# A nanobody interface on an archaeal DUF504 protein

The starting design was a 125-residue nanobody, modelled with its binding loops against one face of a DUF504 domain-containing protein from a Candidatus Woesearchaeota archaeon. None of these binders was made or assayed; all structures and outcomes are computed.

Target sequence: MIFIKDYLNKIRWDDRMKPEEYTLTYLDRNKEEKEVPYLEIKEIGDDYIRVEKDKNKGFVEIPMHRIRKIKKSGFIVWQRYGTKEI

Starting nanobody: QVQLVESGGGLVQAGGSLRLACIASGRIDSKYYMAWFRQAPGKEREFVAAIGLRYGFTYYGESVKGRFTISRDNAKNTVYLQMNRLKPEDTAVYFCAATKYLPSGPSSASDYDFWGQGTQVTVSS

Here is the predicted structure of the unmutated complex.
Amino acid sequence: MIFIKDYLNKIRWDDRMKPEEYTLTYLDRNKEEKEVPYLEIKEIGDDYIRVEKDKNKGFVEIPMHRIRKIKKSGFIVWQRYGTKEI
Amino acid sequence: QVQLVESGGGLVQAGGSLRLACIASGRIDSKYYMAWFRQAPGKEREFVAAIGLRYGFTYYGESVKGRFTISRDNAKNTVYLQMNRLKPEDTAVYFCAATKYLPSGPSSASDYDFWGQGTQVTVSS
Repeated sequence: MIFIKDYLNKIRWDDRMKPEEYTLTYLDRNKEEKEVPYLEIKEIGDDYIRVEKDKNKGFVEIPMHRIRKIKKSGFIVWQRYGTKEI
Repeated sequence: QVQLVESGGGLVQAGGSLRLACIASGRIDSKYYMAWFRQAPGKEREFVAAIGLRYGFTYYGESVKGRFTISRDNAKNTVYLQMNRLKPEDTAVYFCAATKYLPSGPSSASDYDFWGQGTQVTVSS
């Protein structure tokens, strides 16, 4: 199983992958699933990502552990090991 | 079939700034990745920063994160490295590199196919 940070970086640096085809699913602070396009990620840190919130504000910081799934064109290509649905 | 020419190196006092440029020519397009590496005398070559030309994604080495900024101007086939708050430890020859494929991620020098001849940066204390 590949770690989430490595997968996110692979999307950026592997020329066979098209970043615009990817979305991420994460849990917000209310434990609701939110979906964000991969291209809205402005920074991949050690244990977080920063996503552009809007043009008038800075960024939303999302901890890596809250990222649940990565989809390519709607199909799950990565998800957290040991989720309750598995 | 890709030629890279660096410029902008020189002598600067600690705390100062320099801006390096790497002009690419030949068969280069937006599918390329470009990077800066540096090497000080008696030390191993060190990854500095990389940028993908198509989407503008960047990646930084830990020793320069927050002080250096890599950017691109695709119309001019040029990549820049803005170096702020320079330290004597930043003294090195800075090399520009390019490739179409990064199987080990952006920080592995062996994955880069094309290299410039380098530009000297010297930071005095």

Residues are numbered sequentially along each chain, not by an antibody scheme. The target's W13, in a helix, was surrounded by the binder's Y33 (CDR1), A50, F57 and Y59 (CDR2), and L102 and P106 (CDR3). On one side, binder Y55 and F57 covered a helical patch of target R12, P19, E20, Y38 and L39. On the other, binder Y33 and Y101 met the target loop containing D14, D15 and R16.

Every swap below was in the binder, and each variant was built on and compared with the baseline, the best design up to that point.

## Target W13 and the adjoining loop

The first variant combined T58->I in CDR2 with K100->N in CDR3, replacing residues that only grazed target W13 and D15, respectively. The predicted effect was negative. The model could not place the nanobody with confidence, and such faint original contacts do not explain why.

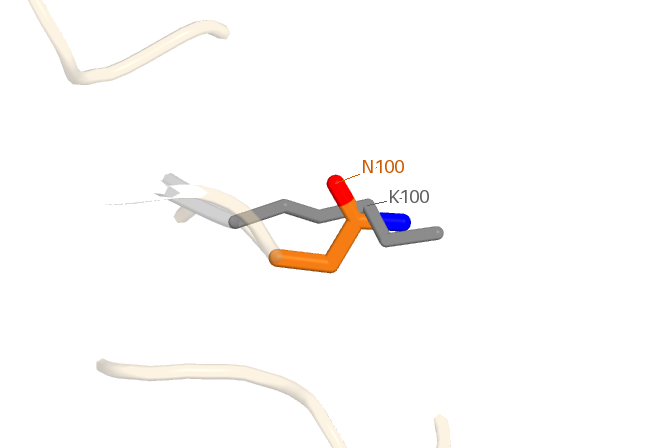
K100->N, with no target residue near enough to draw; close-ups show the old side chain in gray, the new one in orange and target residues in blue. In every panel, a dashed line is a polar contact in that particular model; the text counts only contacts that most of the models share.

Y101->D removed a ring that lay against target D15 and R16 and hydrogen-bonded to R16. The prediction was essentially unchanged, and the baseline stayed. The aspartate packed against D15 and bonded to its backbone, but sat near the like charge of target D14. Elsewhere, binder Y33 lost D15, while Y55 reached target L39 and L102 formed a backbone hydrogen bond with W13. Gains and losses apparently cancelled.

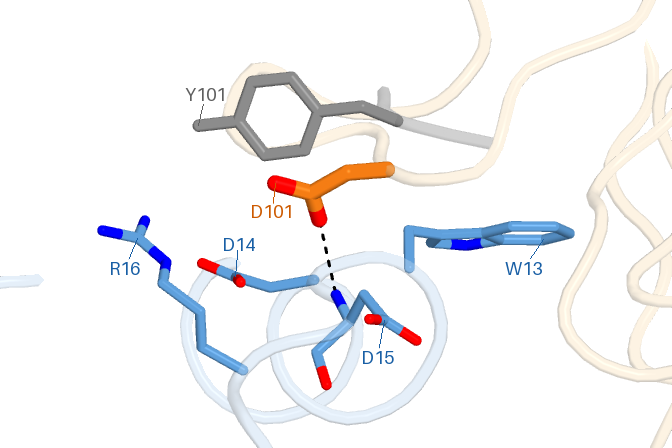
Y101->D beside target W13, D14, D15 and R16.

Y55->F was paired with P103->F. The tyrosine had rested on target P19 and E20, hydrogen-bonding to the latter, while the CDR3 proline had no stable contact. This variant came out behind in the prediction, without a reliable pose. Either the missing hydroxyl or a bulky ring in place of a loop-stiffening proline could have been responsible.

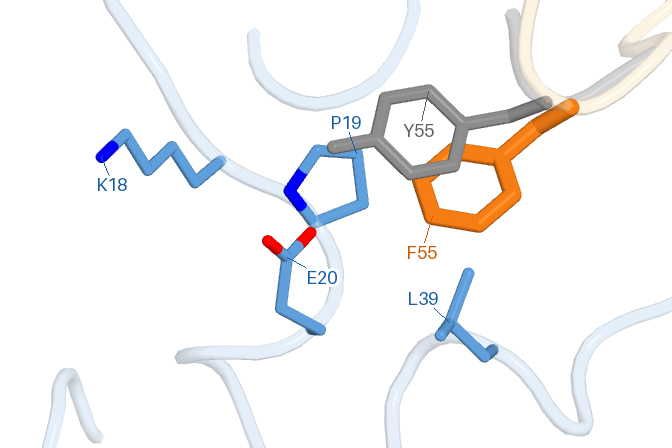
Y55->F laid onto the baseline pose, near target P19, E20 and L39.

Next, Y101->I replaced the ring on target D15 and R16, and P106->S replaced a proline lying against W13. By the model, the variant was less likely to bind, and its placement was uncertain. Isoleucine cannot hydrogen-bond through its side chain, and serine offers an indole less nonpolar surface than proline; either may have mattered.

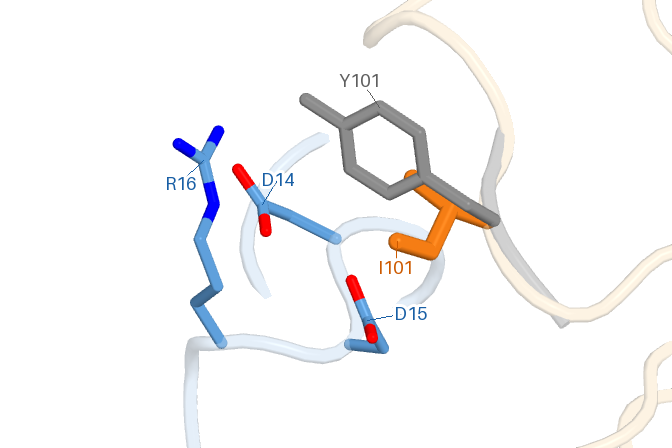
Y101->I laid onto the baseline pose, near target D14, D15 and R16.

Y101->D, at the same contact with D15 and R16, was then combined with Y33->L. Y33 had packed against target W13 and D15 and hydrogen-bonded to their backbones. The pair was predicted to bind worse and gave no dependable pose. Since the aspartate alone had been neutral, suspicion fell on the leucine or on losing both tyrosines together.

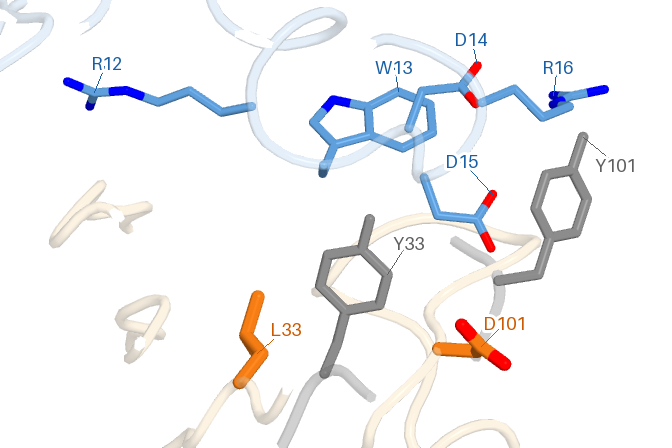
Y33->L and Y101->D beside target R12 through R16.

Y33->F kept the ring on target W13 and D15 but removed its hydroxyl, and I51->Y enlarged a CDR2 residue that scarcely reached W13. The result was inferior by the score, with no settled pose. Lost hydrogen bonds or crowding at position 51 were both plausible causes.

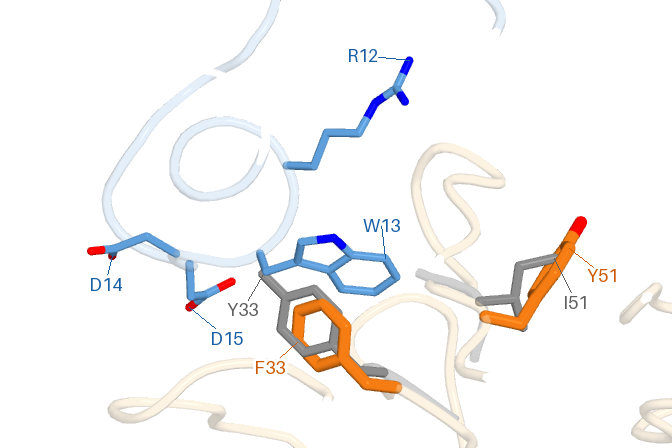
Y33->F and I51->Y near target R12, W13, D14 and D15.

Three tyrosines were then exchanged together: Y33->V at target W13 and D15, Y59->Q at W13, and Y101->R at D15 and R16. This variant came out ahead in the prediction and became the baseline. V33 and Q59 both packed against W13, although binder F57 lost target Y38. R101 formed a salt bridge with D15 while lying near the like-charged R16. The salt bridge may have helped, but no swap could be credited alone. The backbone bonds made by Y33 were evidently dispensable in this combination.

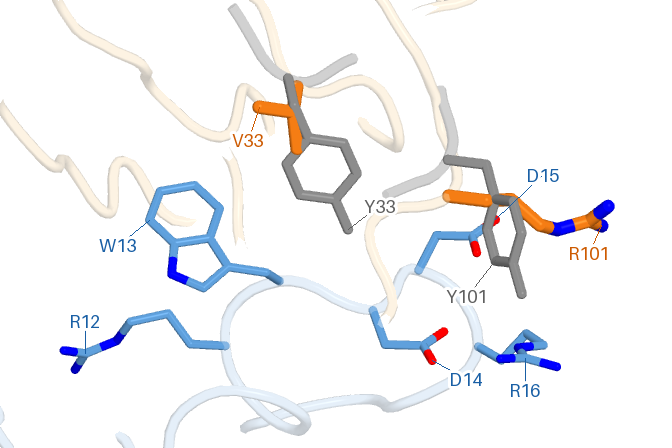
Y33->V and Y101->R beside target R12 through R16.

## CDR2 and the helical patch

Y55->W enlarged the ring on target P19 and E20, while T58->M altered a residue at the fringe of W13. The predicted effect was neutral, so neither was kept. W55 lost the hydrogen bond to E20 but extended to L39, and M58 stayed peripheral. Binder F57 regained Y38 as Q59 slipped off W13. Broader nonpolar contact may have offset those losses.

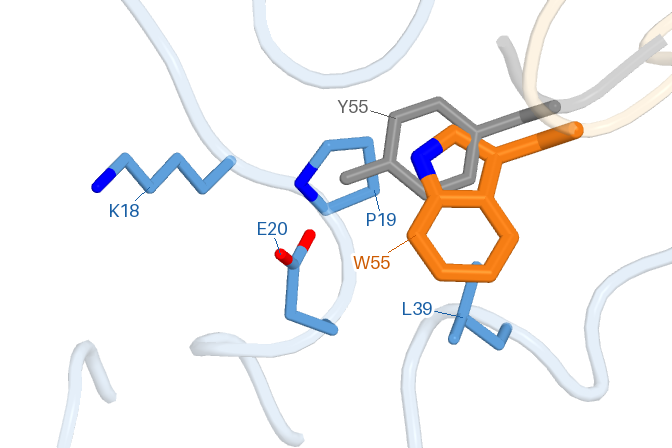
Y55->W near target K18, P19, E20 and L39.

R54->I replaced an arginine in slight contact with target E20, and Y55->G stripped away the side chain covering P19 and E20. The variant was predicted to bind far worse, and no trustworthy pose emerged. It had given up both a ring over the proline and a positive charge near the glutamate, probably leaving little to hold this edge.

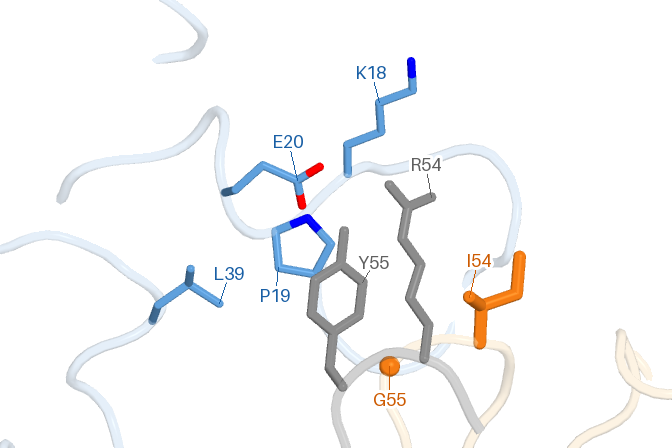
Y55->G and R54->I near target K18, P19, E20 and L39.

Y55->F, at target P19 and E20, was tried again, now with F57->W, whose original ring touched R12, W13, P19 and L39. Superior by the score, this pair became the baseline. F55 packed on P19 and L39, and W57 added Y38 to the contacts of its predecessor, though binder Q59 lost W13. The two rings seemed well suited to a patch of proline, leucine and tyrosine, even without the hydrogen bond to E20.

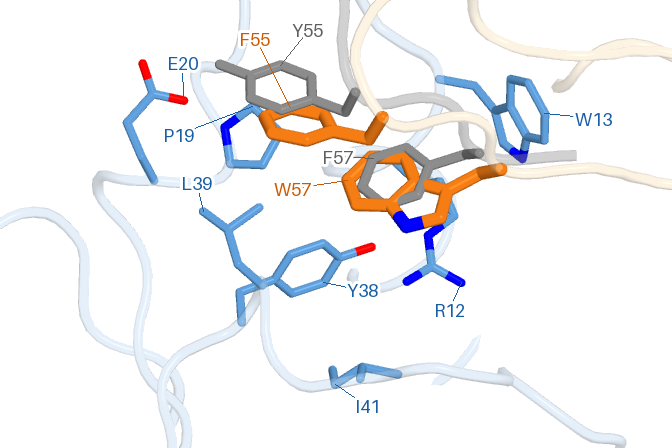
F57->W and Y55->F against target R12, W13, P19, E20, Y38 and L39.

## CDR3 and the flanking CDR2 positions

R101->E, P103->L and P106->S were introduced together. In this baseline the arginine lay near target R16, P103 brushed D14, and P106 rested on W13. The predicted effect was strongly negative, with no credible placement. A glutamate beside D14 and D15 might be repelled, but aspartate had been tolerated there earlier, so loosening CDR3 by removing both prolines was at least as plausible.

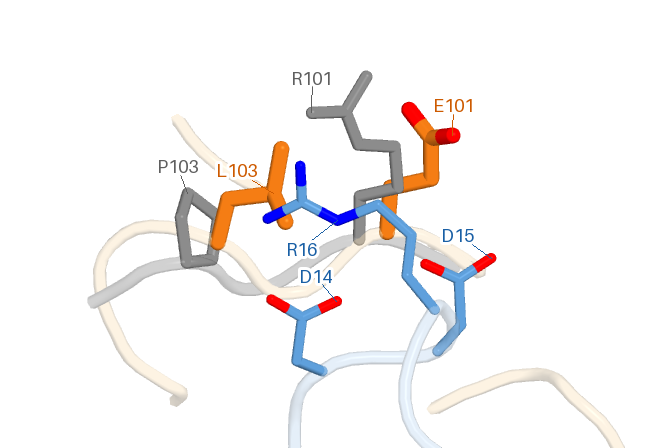
P103->L and R101->E laid onto the baseline pose, near target D14, D15 and R16.

P103->T alone changed the proline that brushed target D14. The model judged this variant more likely to bind, and it was carried forward. T103 made only light contact with target K10, D14 and R16, while binder Q59 gained a hydrogen bond to W13. The benefit belonged to this swap but may have been indirect, with a small polar residue letting the loop settle beside a charged surface.

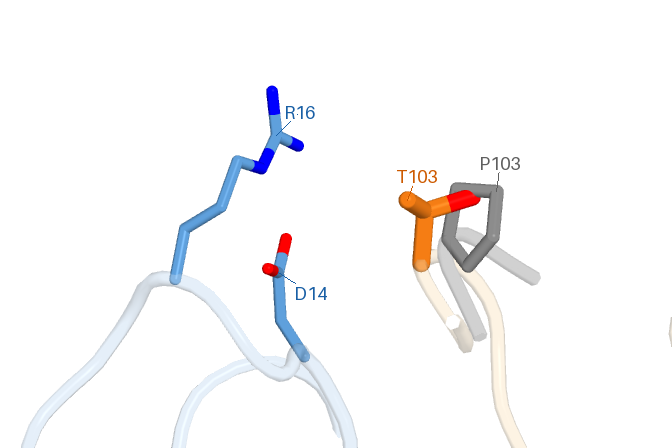
P103->T beside target D14 and R16.

The following variant carried R54->M, F55->L and T103->A. By now R54 formed a salt bridge with target E20; F55 covered P19 and L39, and T103 skimmed K10, D14 and R16. It fell far behind in the prediction and could not be docked convincingly. A charge pair, an aromatic face and a hydroxyl had gone at once, so their costs could not be separated.

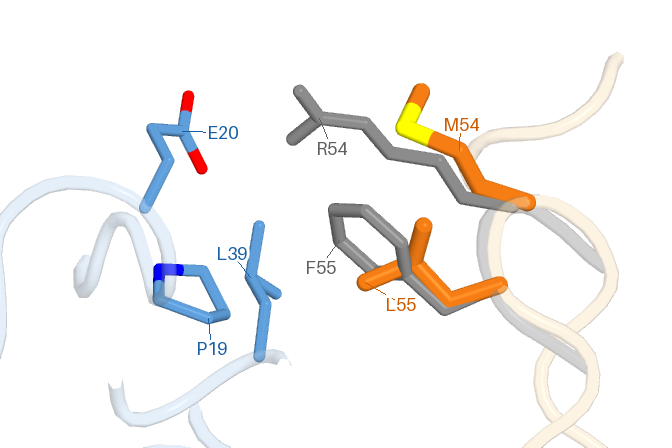
F55->L and R54->M laid onto the baseline pose, near target P19, E20 and L39.

T58->L, at the margin of target W13, accompanied L102->W. L102 had packed on W13 and shared a backbone hydrogen bond with D15. By the score the variant was markedly inferior, and its pose was unresolved. An indole may have been too large to fit beside W13 while keeping that backbone pairing, although L58 could also have contributed.

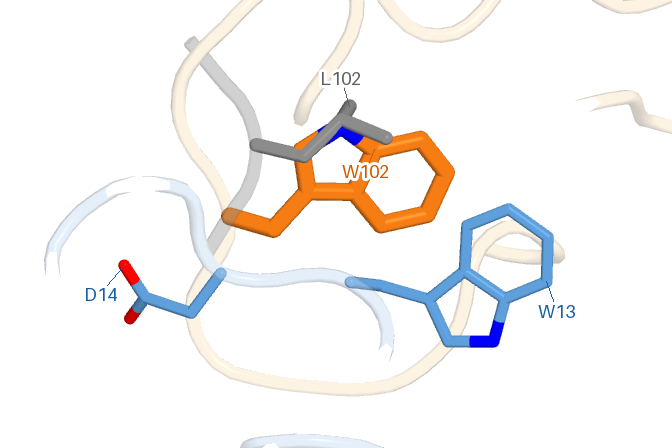
L102->W next to target W13 and D14.

## The rim of the W13 contact

I51->S shrank a residue that hardly touched target W13. It was predicted to bind worse. The serine remained marginal, but its neighbours shifted: binder R54 traded its E20 salt bridge for hydrogen bonds to the backbones of target I11 and R12, and W57 left W13 as A50 met it. The isoleucine probably supported the shape of CDR2.

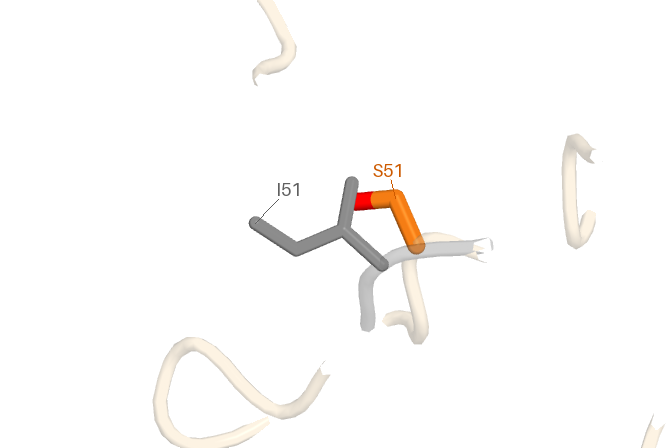
I51->S, with no target residue close enough to be drawn.

V33->I lengthened a side chain packed on target W13, and T103->N changed the light contact with K10, D14 and R16. The predicted effect was negative. Both new residues kept those contacts, and binder R101 bridged to D15 and packed against the like-charged R16. However, W57 lost W13 and Q59 lost its hydrogen bond to it, suggesting that slightly larger residues disturbed the fit around the indole.

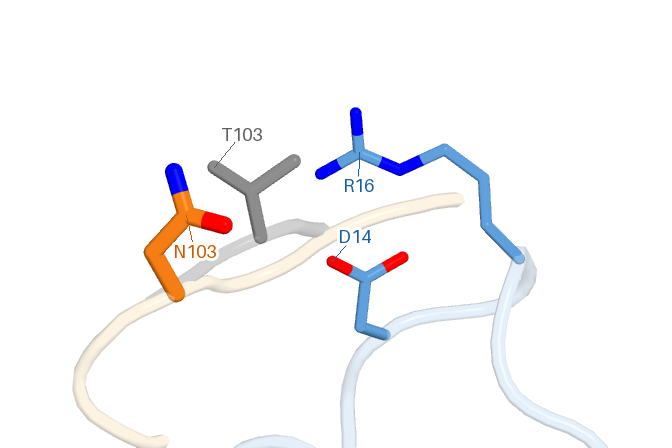
T103->N beside target D14 and R16.

F55->L replaced the ring on target P19 and L39, while T58->A trimmed a residue at the edge of W13. This pair came out behind in the prediction. L55 held P19 but no longer reached L39, and A58 remained peripheral. The shorter reach of leucine was the likelier cause.

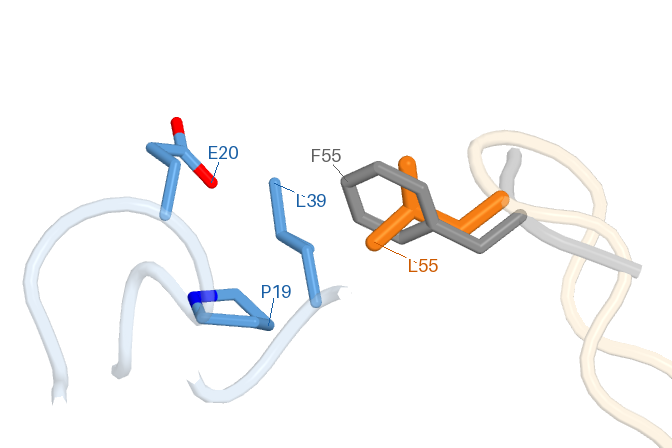
F55->L near target P19, E20 and L39.

G52->L in CDR2 was combined with R101->T. In this baseline the glycine barely met target W13, and the arginine only grazed D15. The variant was predicted to bind better and became the baseline. L52 packed on W13, as did Q59, while W57 lost that contact. T101 stayed marginal, and L102 gained a further hydrogen bond from its backbone to D15. The leucine plausibly filled space beside the indole, though its effect was not isolated.

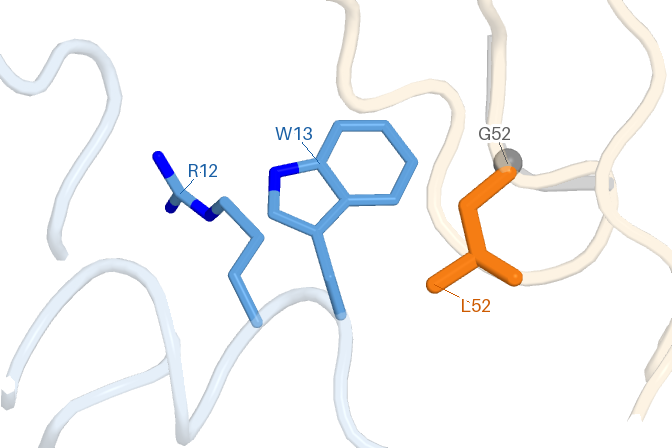
G52->L beside target R12 and W13.

W57->F and Q59->Y restored two starting residues, alongside L102->F. W57 had covered target R12, P19, Y38 and L39, Q59 had packed on and hydrogen-bonded to W13, and L102 had contacted both W13 and D15. The model found this variant much less likely to bind and gave no secure pose. New rings at 59 and 102 may have crowded W13 while the smaller ring at 57 covered less of the helical patch.

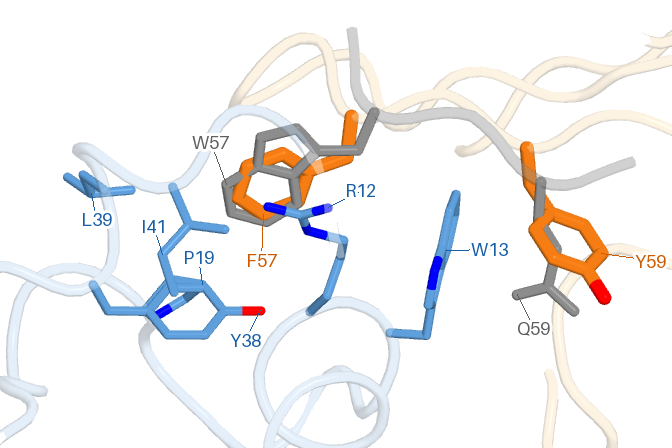
W57->F and Q59->Y near target R12, W13, P19, Y38 and L39.

## What the target asks of a binder

The best design was the baseline established by G52->L and R101->T. Relative to the start it carried Y33->V, G52->L, Y55->F, F57->W, Y59->Q, Y101->T and P103->T. It was predicted to bind far better than the starting nanobody, although its modelled interface was only moderately confident.

Final nanobody: QVQLVESGGGLVQAGGSLRLACIASGRIDSKYVMAWFRQAPGKEREFVAAILLRFGWTQYGESVKGRFTISRDNAKNTVYLQMNRLKPEDTAVYFCAATKTLTSGPSSASDYDFWGQGTQVTVSS

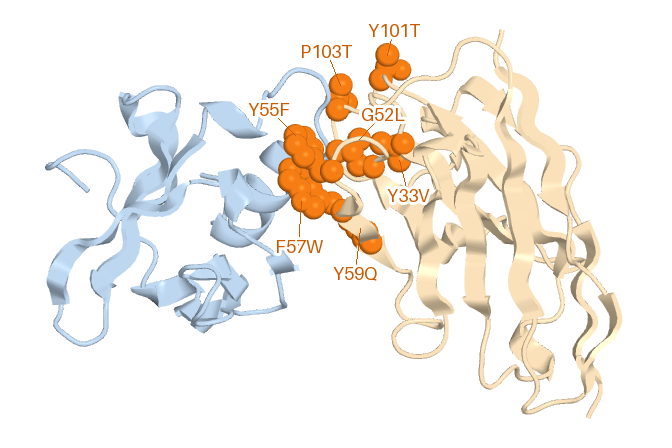
The final complex, with the target in pale blue, the binder in pale orange and side chains that differ from the start as orange spheres.

The predictions favored enclosing target W13 with small or medium nonpolar side chains, namely binder V33, L52, L102 and P106, together with a hydrogen bond from Q59. On the helical patch they favored aromatics: F55 over target P19 and L39, and W57 across R12, P19, Y38 and L39, with R54 supplying a positive partner for E20. At the charged loop, the preferred design used the backbone of binder L102 to bond with target D15 and a small polar T103 against R16. Position 101 accepted varied residues and did not need a salt bridge.

The predictions argued against shrinking binder I51, despite its minimal target contact. They also disfavored variants with a nonaromatic residue at 55, an aromatic at 102, a nonpolar replacement for R54, or serine in place of P106. Apart from I51, these warnings came from combined swaps and are correspondingly less certain.